Interviewer: The target is a carboxypeptidase regulatory-like domain-containing protein from Natronospirillum.

Target sequence: MKTLMQLASTGLLALALALPAAALDYWSGGVGSEARAEAPTDYNTTFEFFERSGSFLAGVEVRLTDGNGDVLLETTSTGPWLMVNLDEGAYRIEATRESTGEVQRVRFNVASGQQEKYGLRFME

Starting minibinder sequence: QLSLDERLDSMSAILFRVLEGENPDDLDKEEKDKIIDEAFKLFLEEIGEEGSLSDEEKEEALKYFKENIDWRISVVRNYKKNELEEEED

Backbone model:
Amino acid sequence: MKTLMQLASTGLLALALALPAAALDYWSGGVGSEARAEAPTDYNTTFEFFERSGSFLAGVEVRLTDGNGDVLLETTSTGPWLMVNLDEGAYRIEATRESTGEVQRVRFNVASGQQEKYGLRFME
Amino acid sequence: QLSLDERLDSMSAILFRVLEGENPDDLDKEEKDKIIDEAFKLFLEEIGEEGSLSDEEKEEALKYFKENIDWRISVVRNYKKNELEEEED
Repeated sequence: MKTLMQLASTGLLALALALPAAALDYWSGGVGSEARAEAPTDYNTTFEFFERSGSFLAGVEVRLTDGNGDVLLETTSTGPWLMVNLDEGAYRIEATRESTGEVQRVRFNVASGQQEKYGLRFME
Repeated sequence: QLSLDERLDSMSAILFRVLEGENPDDLDKEEKDKIIDEAFKLFLEEIGEEGSLSDEEKEEALKYFKENIDWRISVVRNYKKNELEEEED
């Protein structure tokens, strides 16, 4: 049904706004030691994806929502890190490892002025 | 010879394993230094003997552990906190 609306948006158009995008600014990466050194330092929230052994993963589909359930970001990580800036509030991240379909879910709160790193461990 | 990705995976896995056995709250500098030294020893034992690591690669590994210990602690702390909450719910 996702595109059923394309038809309805004749005069509105703009409404076909693609969710998109309004999507939160984000950064993903971290493959390799040089990429690690180049990772941004001005994001207040980092998600790190790793498997049971502690080894880094990429290719994690992420759906980040706020406390009202509104989707802020949907993307796929390109390295072990996904970084965003979030206002103070409550959030949820749902992360799916593409290779296995395993889903990890974390609820968390952001306080003003904090920087935090959240690990999501995939067991498969 | 290990690739760069394989070395990064090994260092990350080793540091995670060492920290998983610790209480991640309230680690002081001395405790962090011990964890760094243990991770470095394990890295040399598990990886350095299998591959011919140069002195520069060994220095890079030690630098990695020193620069990333706080990042790793935050990741482990938040991971353990989330795991406990799931078990209790």

All structures and outcomes here come from computation rather than measurement.

Is the variant with W to F at binder position 71 predicted to bind more poorly than the starting design?

Designer: Yes, predicted binding is weaker, so the starting design remains the incumbent. W71, in helix 3, rests against target T46, W81 and K117 and hydrogen bonds to E48. The variant has no reliable bound model, but phenylalanine is smaller and lacks the ring NH, so it probably sacrifices both packing and that bond.

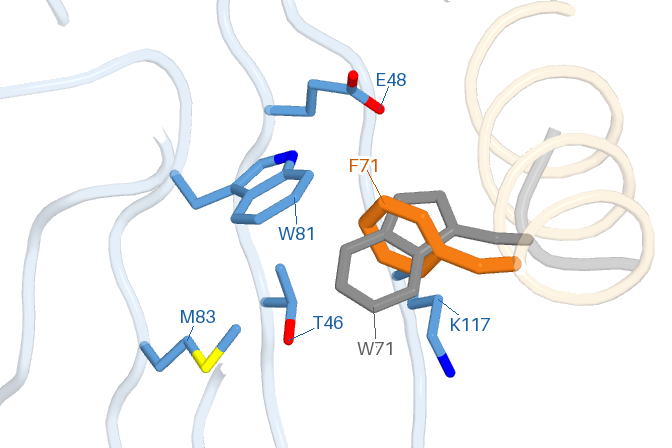
W to F at binder position 71, with the old side chain gray, the new one orange, and target T46, E48, W81, M83 and K117 blue. The close-ups each come from a single predicted structure, whose polar contacts are dashed; the text goes by what most predictions agree on, which may be fewer bonds.

Interviewer: Do L to E at position 8, S to A at 12 and N to Q at 82 together loosen the predicted hold?

Designer: No, the modelled hold becomes firmer, and this variant becomes the incumbent. In helix 1, E8 keeps leucine's contact with target S33 and adds a salt bridge to R36. Binder A12 still meets target F56, and binder Q82 still meets target V106. The new charge pair and alanine's preference for helices could both help, but no substitution is isolated.

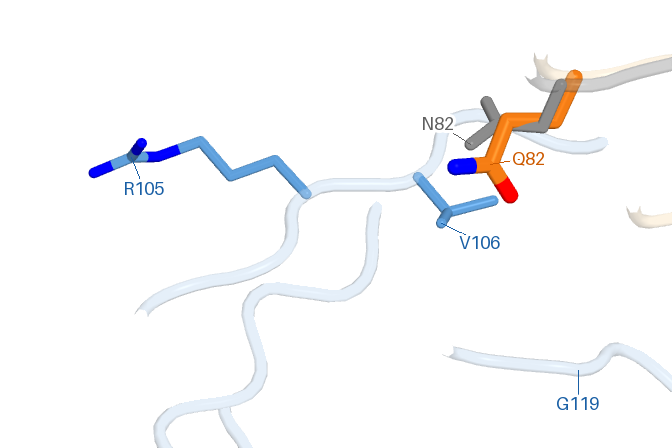
N to Q at position 82, beside target R105, V106 and G119.

Interviewer: What does A to P at position 12 do to predicted affinity?

Designer: It decreases, so alanine stays. Proline still touches target F56, but binder D5 loses its contact with target G32 and its hydrogen bonds to S33, while binder E8 gains a bond to S33. Proline lacks a backbone NH and probably disturbs helix 1.

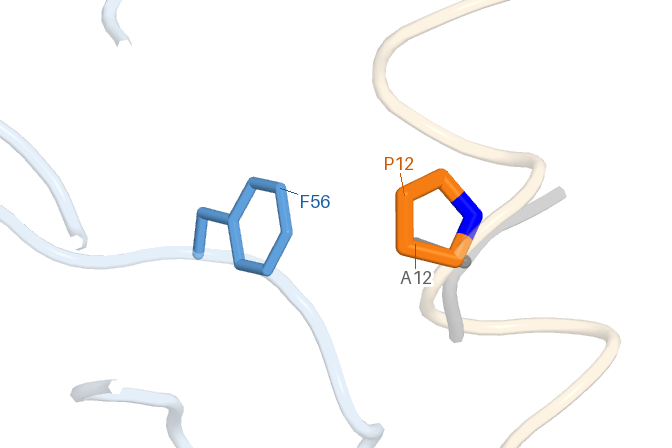
A to P at position 12, beside target F56.

Interviewer: Is D to N at position 5 expected to bind more poorly than the incumbent?

Designer: Yes, computed binding is weaker, and aspartate stays. Asparagine still lies against target G32 but loses the hydrogen bonds to S33, including its backbone. Added packing elsewhere, such as binder E8 against target R36, apparently does not compensate. A carboxylate seems to suit this site better than an amide.

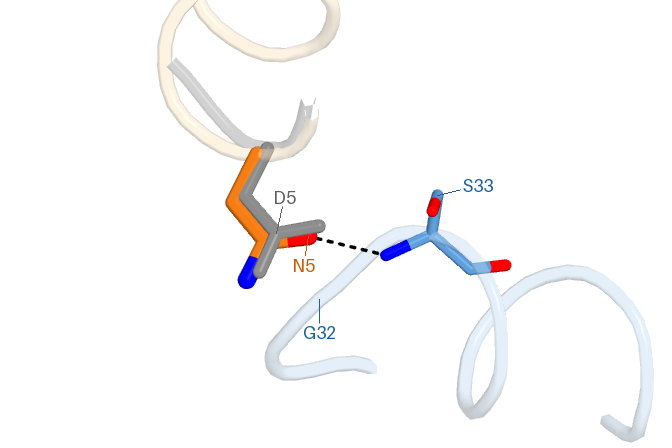
D to N at position 5, near target G32 and S33.

Interviewer: Does R to K at position 17 reduce the modelled hold?

Designer: No, the predicted hold is about the same, and the incumbent keeps arginine. Either side chain only grazes target S53, so exchanging these positive residues changes little at the interface.

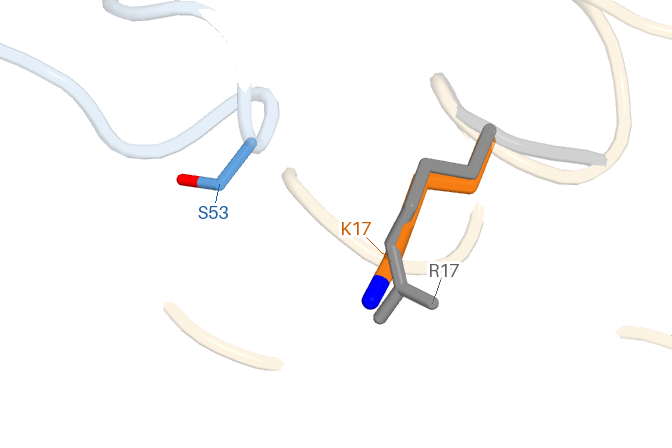
R to K at position 17, near target S53.

Interviewer: How does N to S at position 78 affect computed affinity?

Designer: There is no discernible predicted effect, and asparagine stays. N78, in helix 3, hydrogen bonds to target E116 and the K117 backbone. Serine bonds to the target's G119 backbone instead, and both lean on Y118. Binder S74 and R77 lose their polar links to this strand, while binder V75 gains contact with target E48. Gains and losses may roughly cancel.

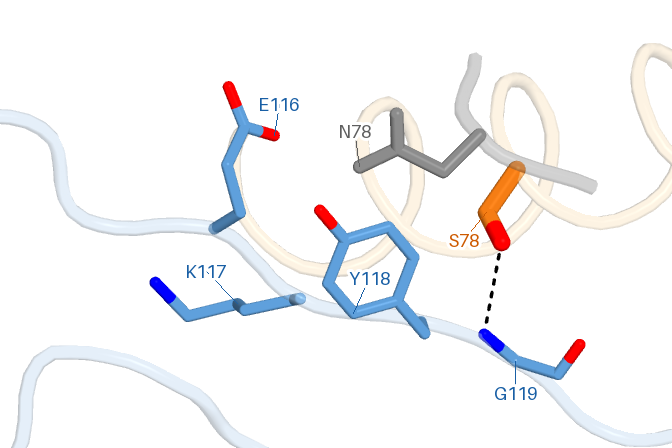
N to S at position 78, alongside target E116, K117, Y118 and G119.

Interviewer: Is F to E at position 16 predicted to bind more poorly?

Designer: Yes, far more poorly in the prediction, so it is dropped. F16 extends from helix 1 onto target F50 and R121. With glutamate, no dependable pose emerges. Although it could in principle pair with that arginine, it probably cannot replace a broad nonpolar ring against F50.

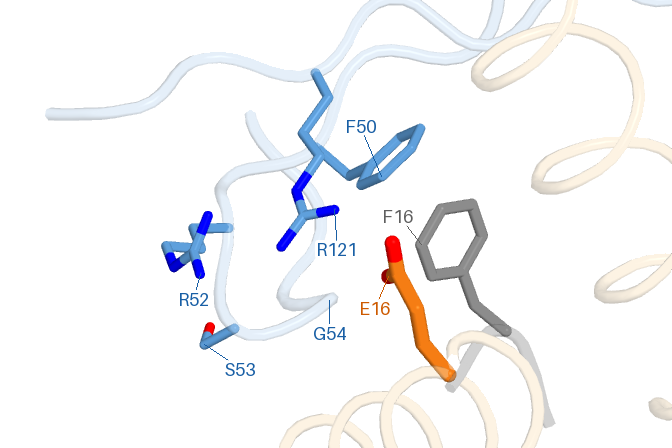
F to E at position 16, with target F50, G54 and R121.

Interviewer: Does D to N at position 9 weaken the predicted hold?

Designer: No, the computed hold is firmer, making this the incumbent. D9 forms a salt bridge with target R36, whereas N9 hydrogen bonds to the backbone of target F56. Binder D5 now pairs with R36, giving up a hydrogen bond to target S33. The likely benefit is that helix 1 gains a backbone anchor while the arginine still has an acidic partner.

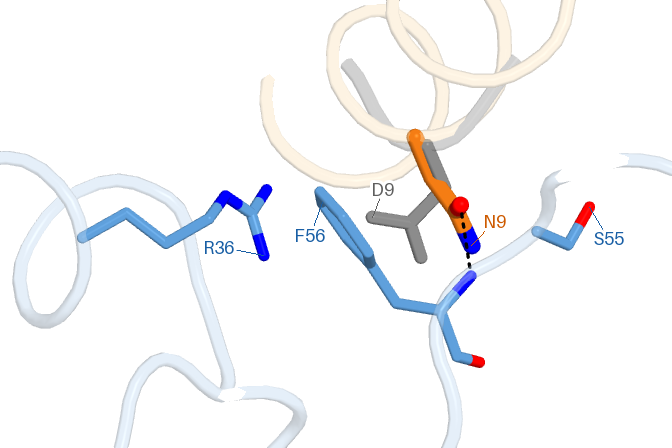
D to N at position 9, with target R36, S55 and F56.

Interviewer: Evaluate Q to F at position 82.

Designer: Predicted affinity falls sharply, and glutamine stays. Q82, late in helix 3, lies against target V106. Valine might seem a good neighbour for phenylalanine, yet the variant cannot be placed with confidence. The rigid ring may be too bulky here.

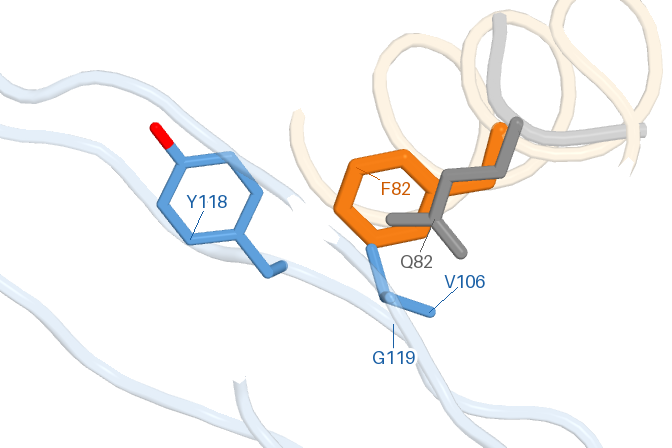
Q to F at position 82, with target V106, Y118 and G119.

Interviewer: Is the variant with R to A at position 17, R to K at 77 and Q to E at 82 expected to bind more poorly?

Designer: Yes, modelled binding is much weaker, and none is kept. In the incumbent, R17 brushes target S53, R77 pairs with target E116, and Q82 meets target V106. The variant has no trustworthy pose. A shorter reach at 77 or a new charge at 82 could hurt, but the effects cannot be separated.

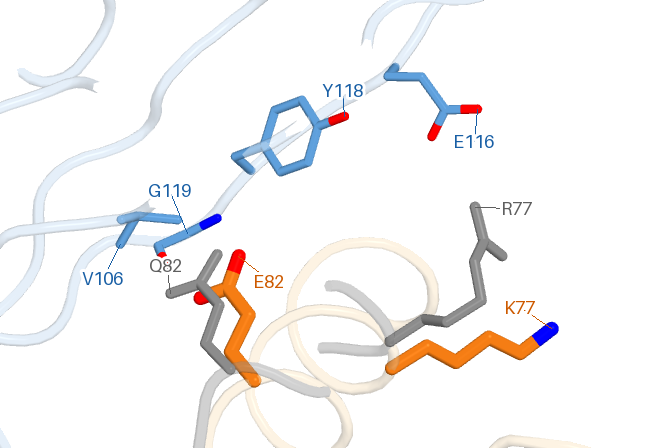
Q to E at position 82 and R to K at 77, with target V106, E116, Y118 and G119.

Interviewer: Do A to P at position 13, R to N at 72 and E to R at 86 reduce the modelled hold?

Designer: Yes, the predicted hold is greatly reduced, so the incumbent stands. Its A13 sits against target G54, R72 forms a salt bridge with target E48, and E86, in a loop, skims target R105. No convincing complex emerges for the variant. Proline within helix 1 and the lost charge at 72 are both plausible causes.

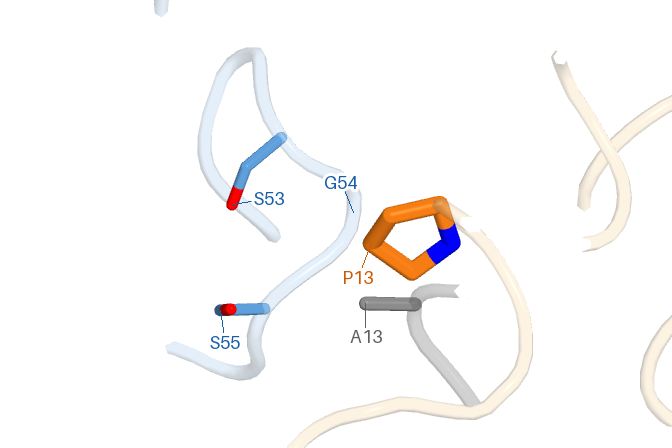
A to P at position 13, laid onto the earlier design's pose, near target S53, G54 and S55.

Interviewer: What is the effect of F to A at position 16, R to E at 17 and E to Q at 86?

Designer: Computed affinity drops steeply, and the variant is discarded. Its placement is uncertain. Alanine removes the ring that covers target F50, G54 and R121, while binder positions 17 and 86 have only glancing contacts to lose. That makes position 16 the main suspect, though the charge changes may contribute.

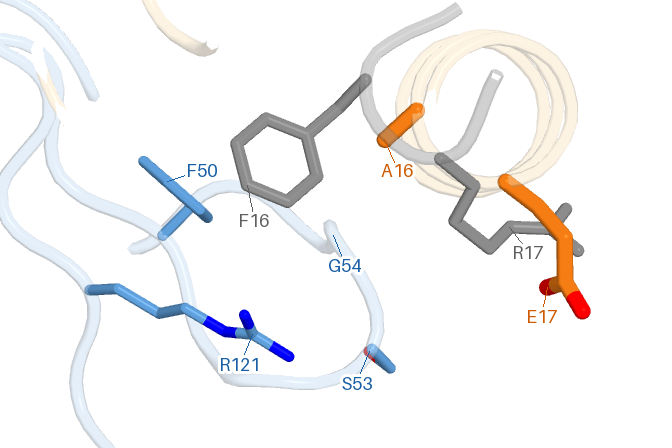
F to A at position 16 and R to E at 17, with target F50, S53, G54 and R121.

Interviewer: Is D to Q at position 5 predicted to bind more poorly?

Designer: Yes, predicted binding is far weaker, so aspartate stays. D5 touches target G32 and pairs with R36, whereas glutamine merely brushes target V31. Binder L4 also loses contact with target S33, although binder R72 gains contact with target F56. As with asparagine, a neutral amide seems unable to secure this end of helix 1.

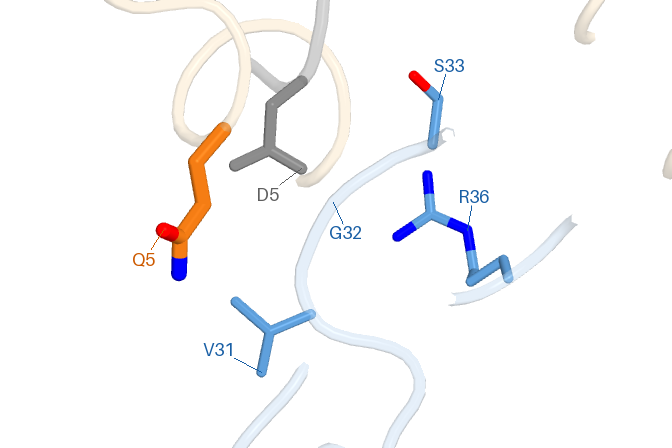
D to Q at position 5, with target V31, G32, S33 and R36.

Interviewer: Does F to M at position 16 loosen the computed hold?

Designer: Yes, the expected hold is much looser, and phenylalanine stays. Methionine is hydrophobic too, yet it yields no reliable pose. The patch formed by target F50, G54 and R121 probably calls for a flat aromatic face, which a flexible chain cannot supply.

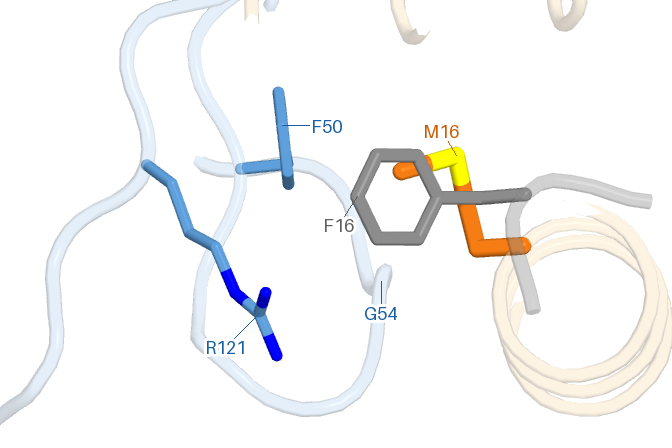
F to M at position 16, with target F50, G54 and R121.

Interviewer: Evaluate A to I at position 12, F to D at 16 and N to S at 78 together.

Designer: Predicted affinity decreases greatly, and none carries forward. The model finds no settled binding arrangement. Serine at 78 makes little difference alone in an earlier incumbent, so suspicion falls on aspartate replacing the ring beside target F50, or on branched isoleucine crowding target F56.

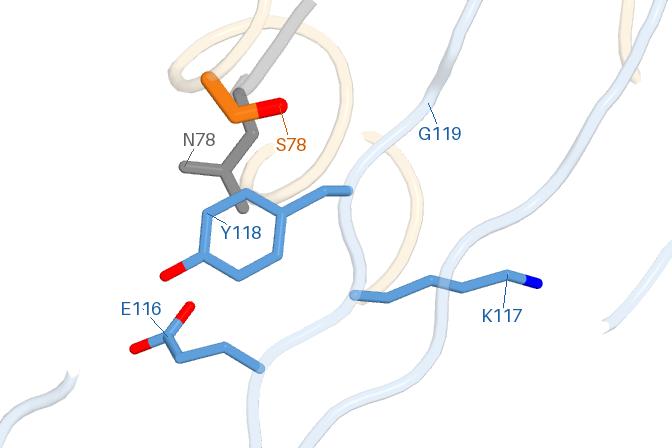
N to S at position 78, with target E116, K117, Y118 and G119.

Interviewer: Is R to K at position 72 expected to bind more poorly than the incumbent?

Designer: No, it is predicted to bind far more strongly, and it becomes the incumbent. Both residues reach from helix 3 to form a salt bridge with target E48. The smaller lysine might fit more easily, but the contacts do not explain so large a gain.

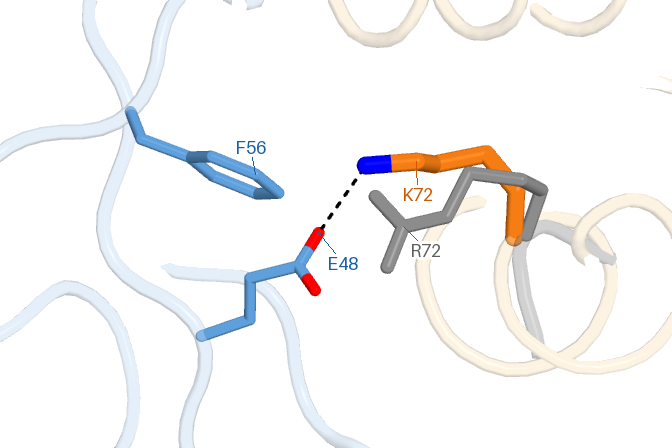
R to K at position 72, with target E48 and F56.

Interviewer: Do E to K at position 49, A to G at 61 and F to Y at 65 reduce the predicted hold?

Designer: Yes, the modelled hold is much reduced, and the incumbent stands. Binder E49, in helix 2, and A61 and F65, in helix 3, have no lasting contact with the target, yet the variant lacks a credible pose. The cause may lie in the binder's own fold, since glycine destabilizes helices and a reversed charge or added hydroxyl can upset internal interactions.

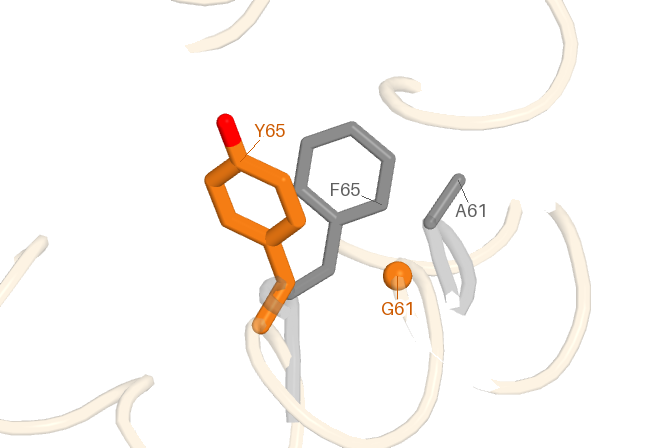
F to Y at position 65 and A to G at 61, laid onto the earlier design's pose, with no target residue close enough to draw.

Interviewer: How do F to N at position 16, Y to F at 64 and E to R at 88 affect computed affinity?

Designer: It falls a long way, so none is kept. Binder N16 retains contact with target G54 but loses F50 and R121, and binder S74 loses its bond to the target's K117 backbone. Position 64 trades a faint contact with target F56 for one with R36, and 88 remains unengaged. Losing the ring at 16 is the likeliest cause, though it is not isolated here.

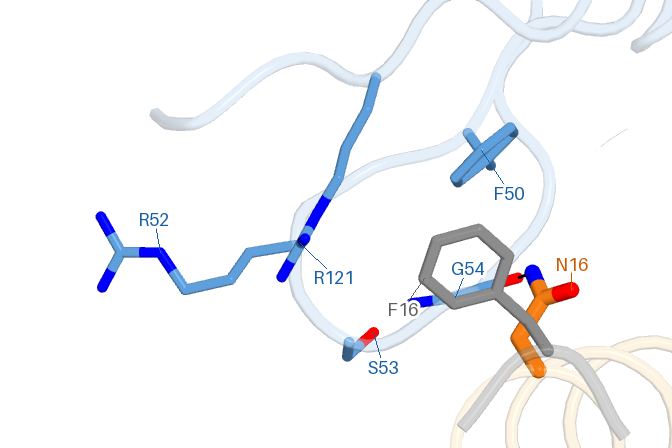
F to N at position 16, with target F50, G54 and R121.

Interviewer: Which design is best overall?

Designer: The incumbent carrying L to E at position 8, D to N at 9, S to A at 12, R to K at 72 and N to Q at 82. It is predicted to bind far better than the start, with a confidently modelled interface.

Final sequence: QLSLDERENSMAAILFRVLEGENPDDLDKEEKDKIIDEAFKLFLEEIGEEGSLSDEEKEEALKYFKENIDWKISVVRNYKKQELEEEED

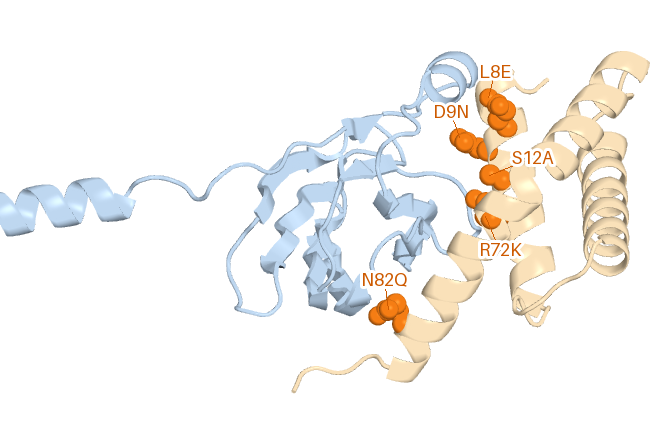
The whole final complex, with the target pale blue, the binder pale orange and side chains that differ from the start as orange spheres.

Interviewer: What does this target want from a binder?

Designer: The predictions favor aromatic anchors on helices 1 and 3: phenylalanine at 16 against target F50, G54 and R121, and tryptophan at 71 against target T46, W81 and K117, bonded to E48.

Along helix 1, they favor aspartate at 5 near target G32 and R36, and asparagine at 9. Glutamate at 8, paired with target R36, and alanine at 12, against target F56, are supported only as part of a combination. The small A13 lies against target G54, and binder E20 pairs with target R121.

Along helix 3, they favor lysine at 72 opposite target E48. The binder's polar S74, R77 and N78 follow the target strand from E116 to Y118, with serine tolerated at 78. Binder V75, Y79 and Q82 add packing against target F50, R121 and V106, respectively.

The predictions argue against replacing either aromatic anchor, putting an amide at 5, proline in helix 1 or phenylalanine at 82. They also suggest caution with substitutions away from the interface that could unsettle the fold.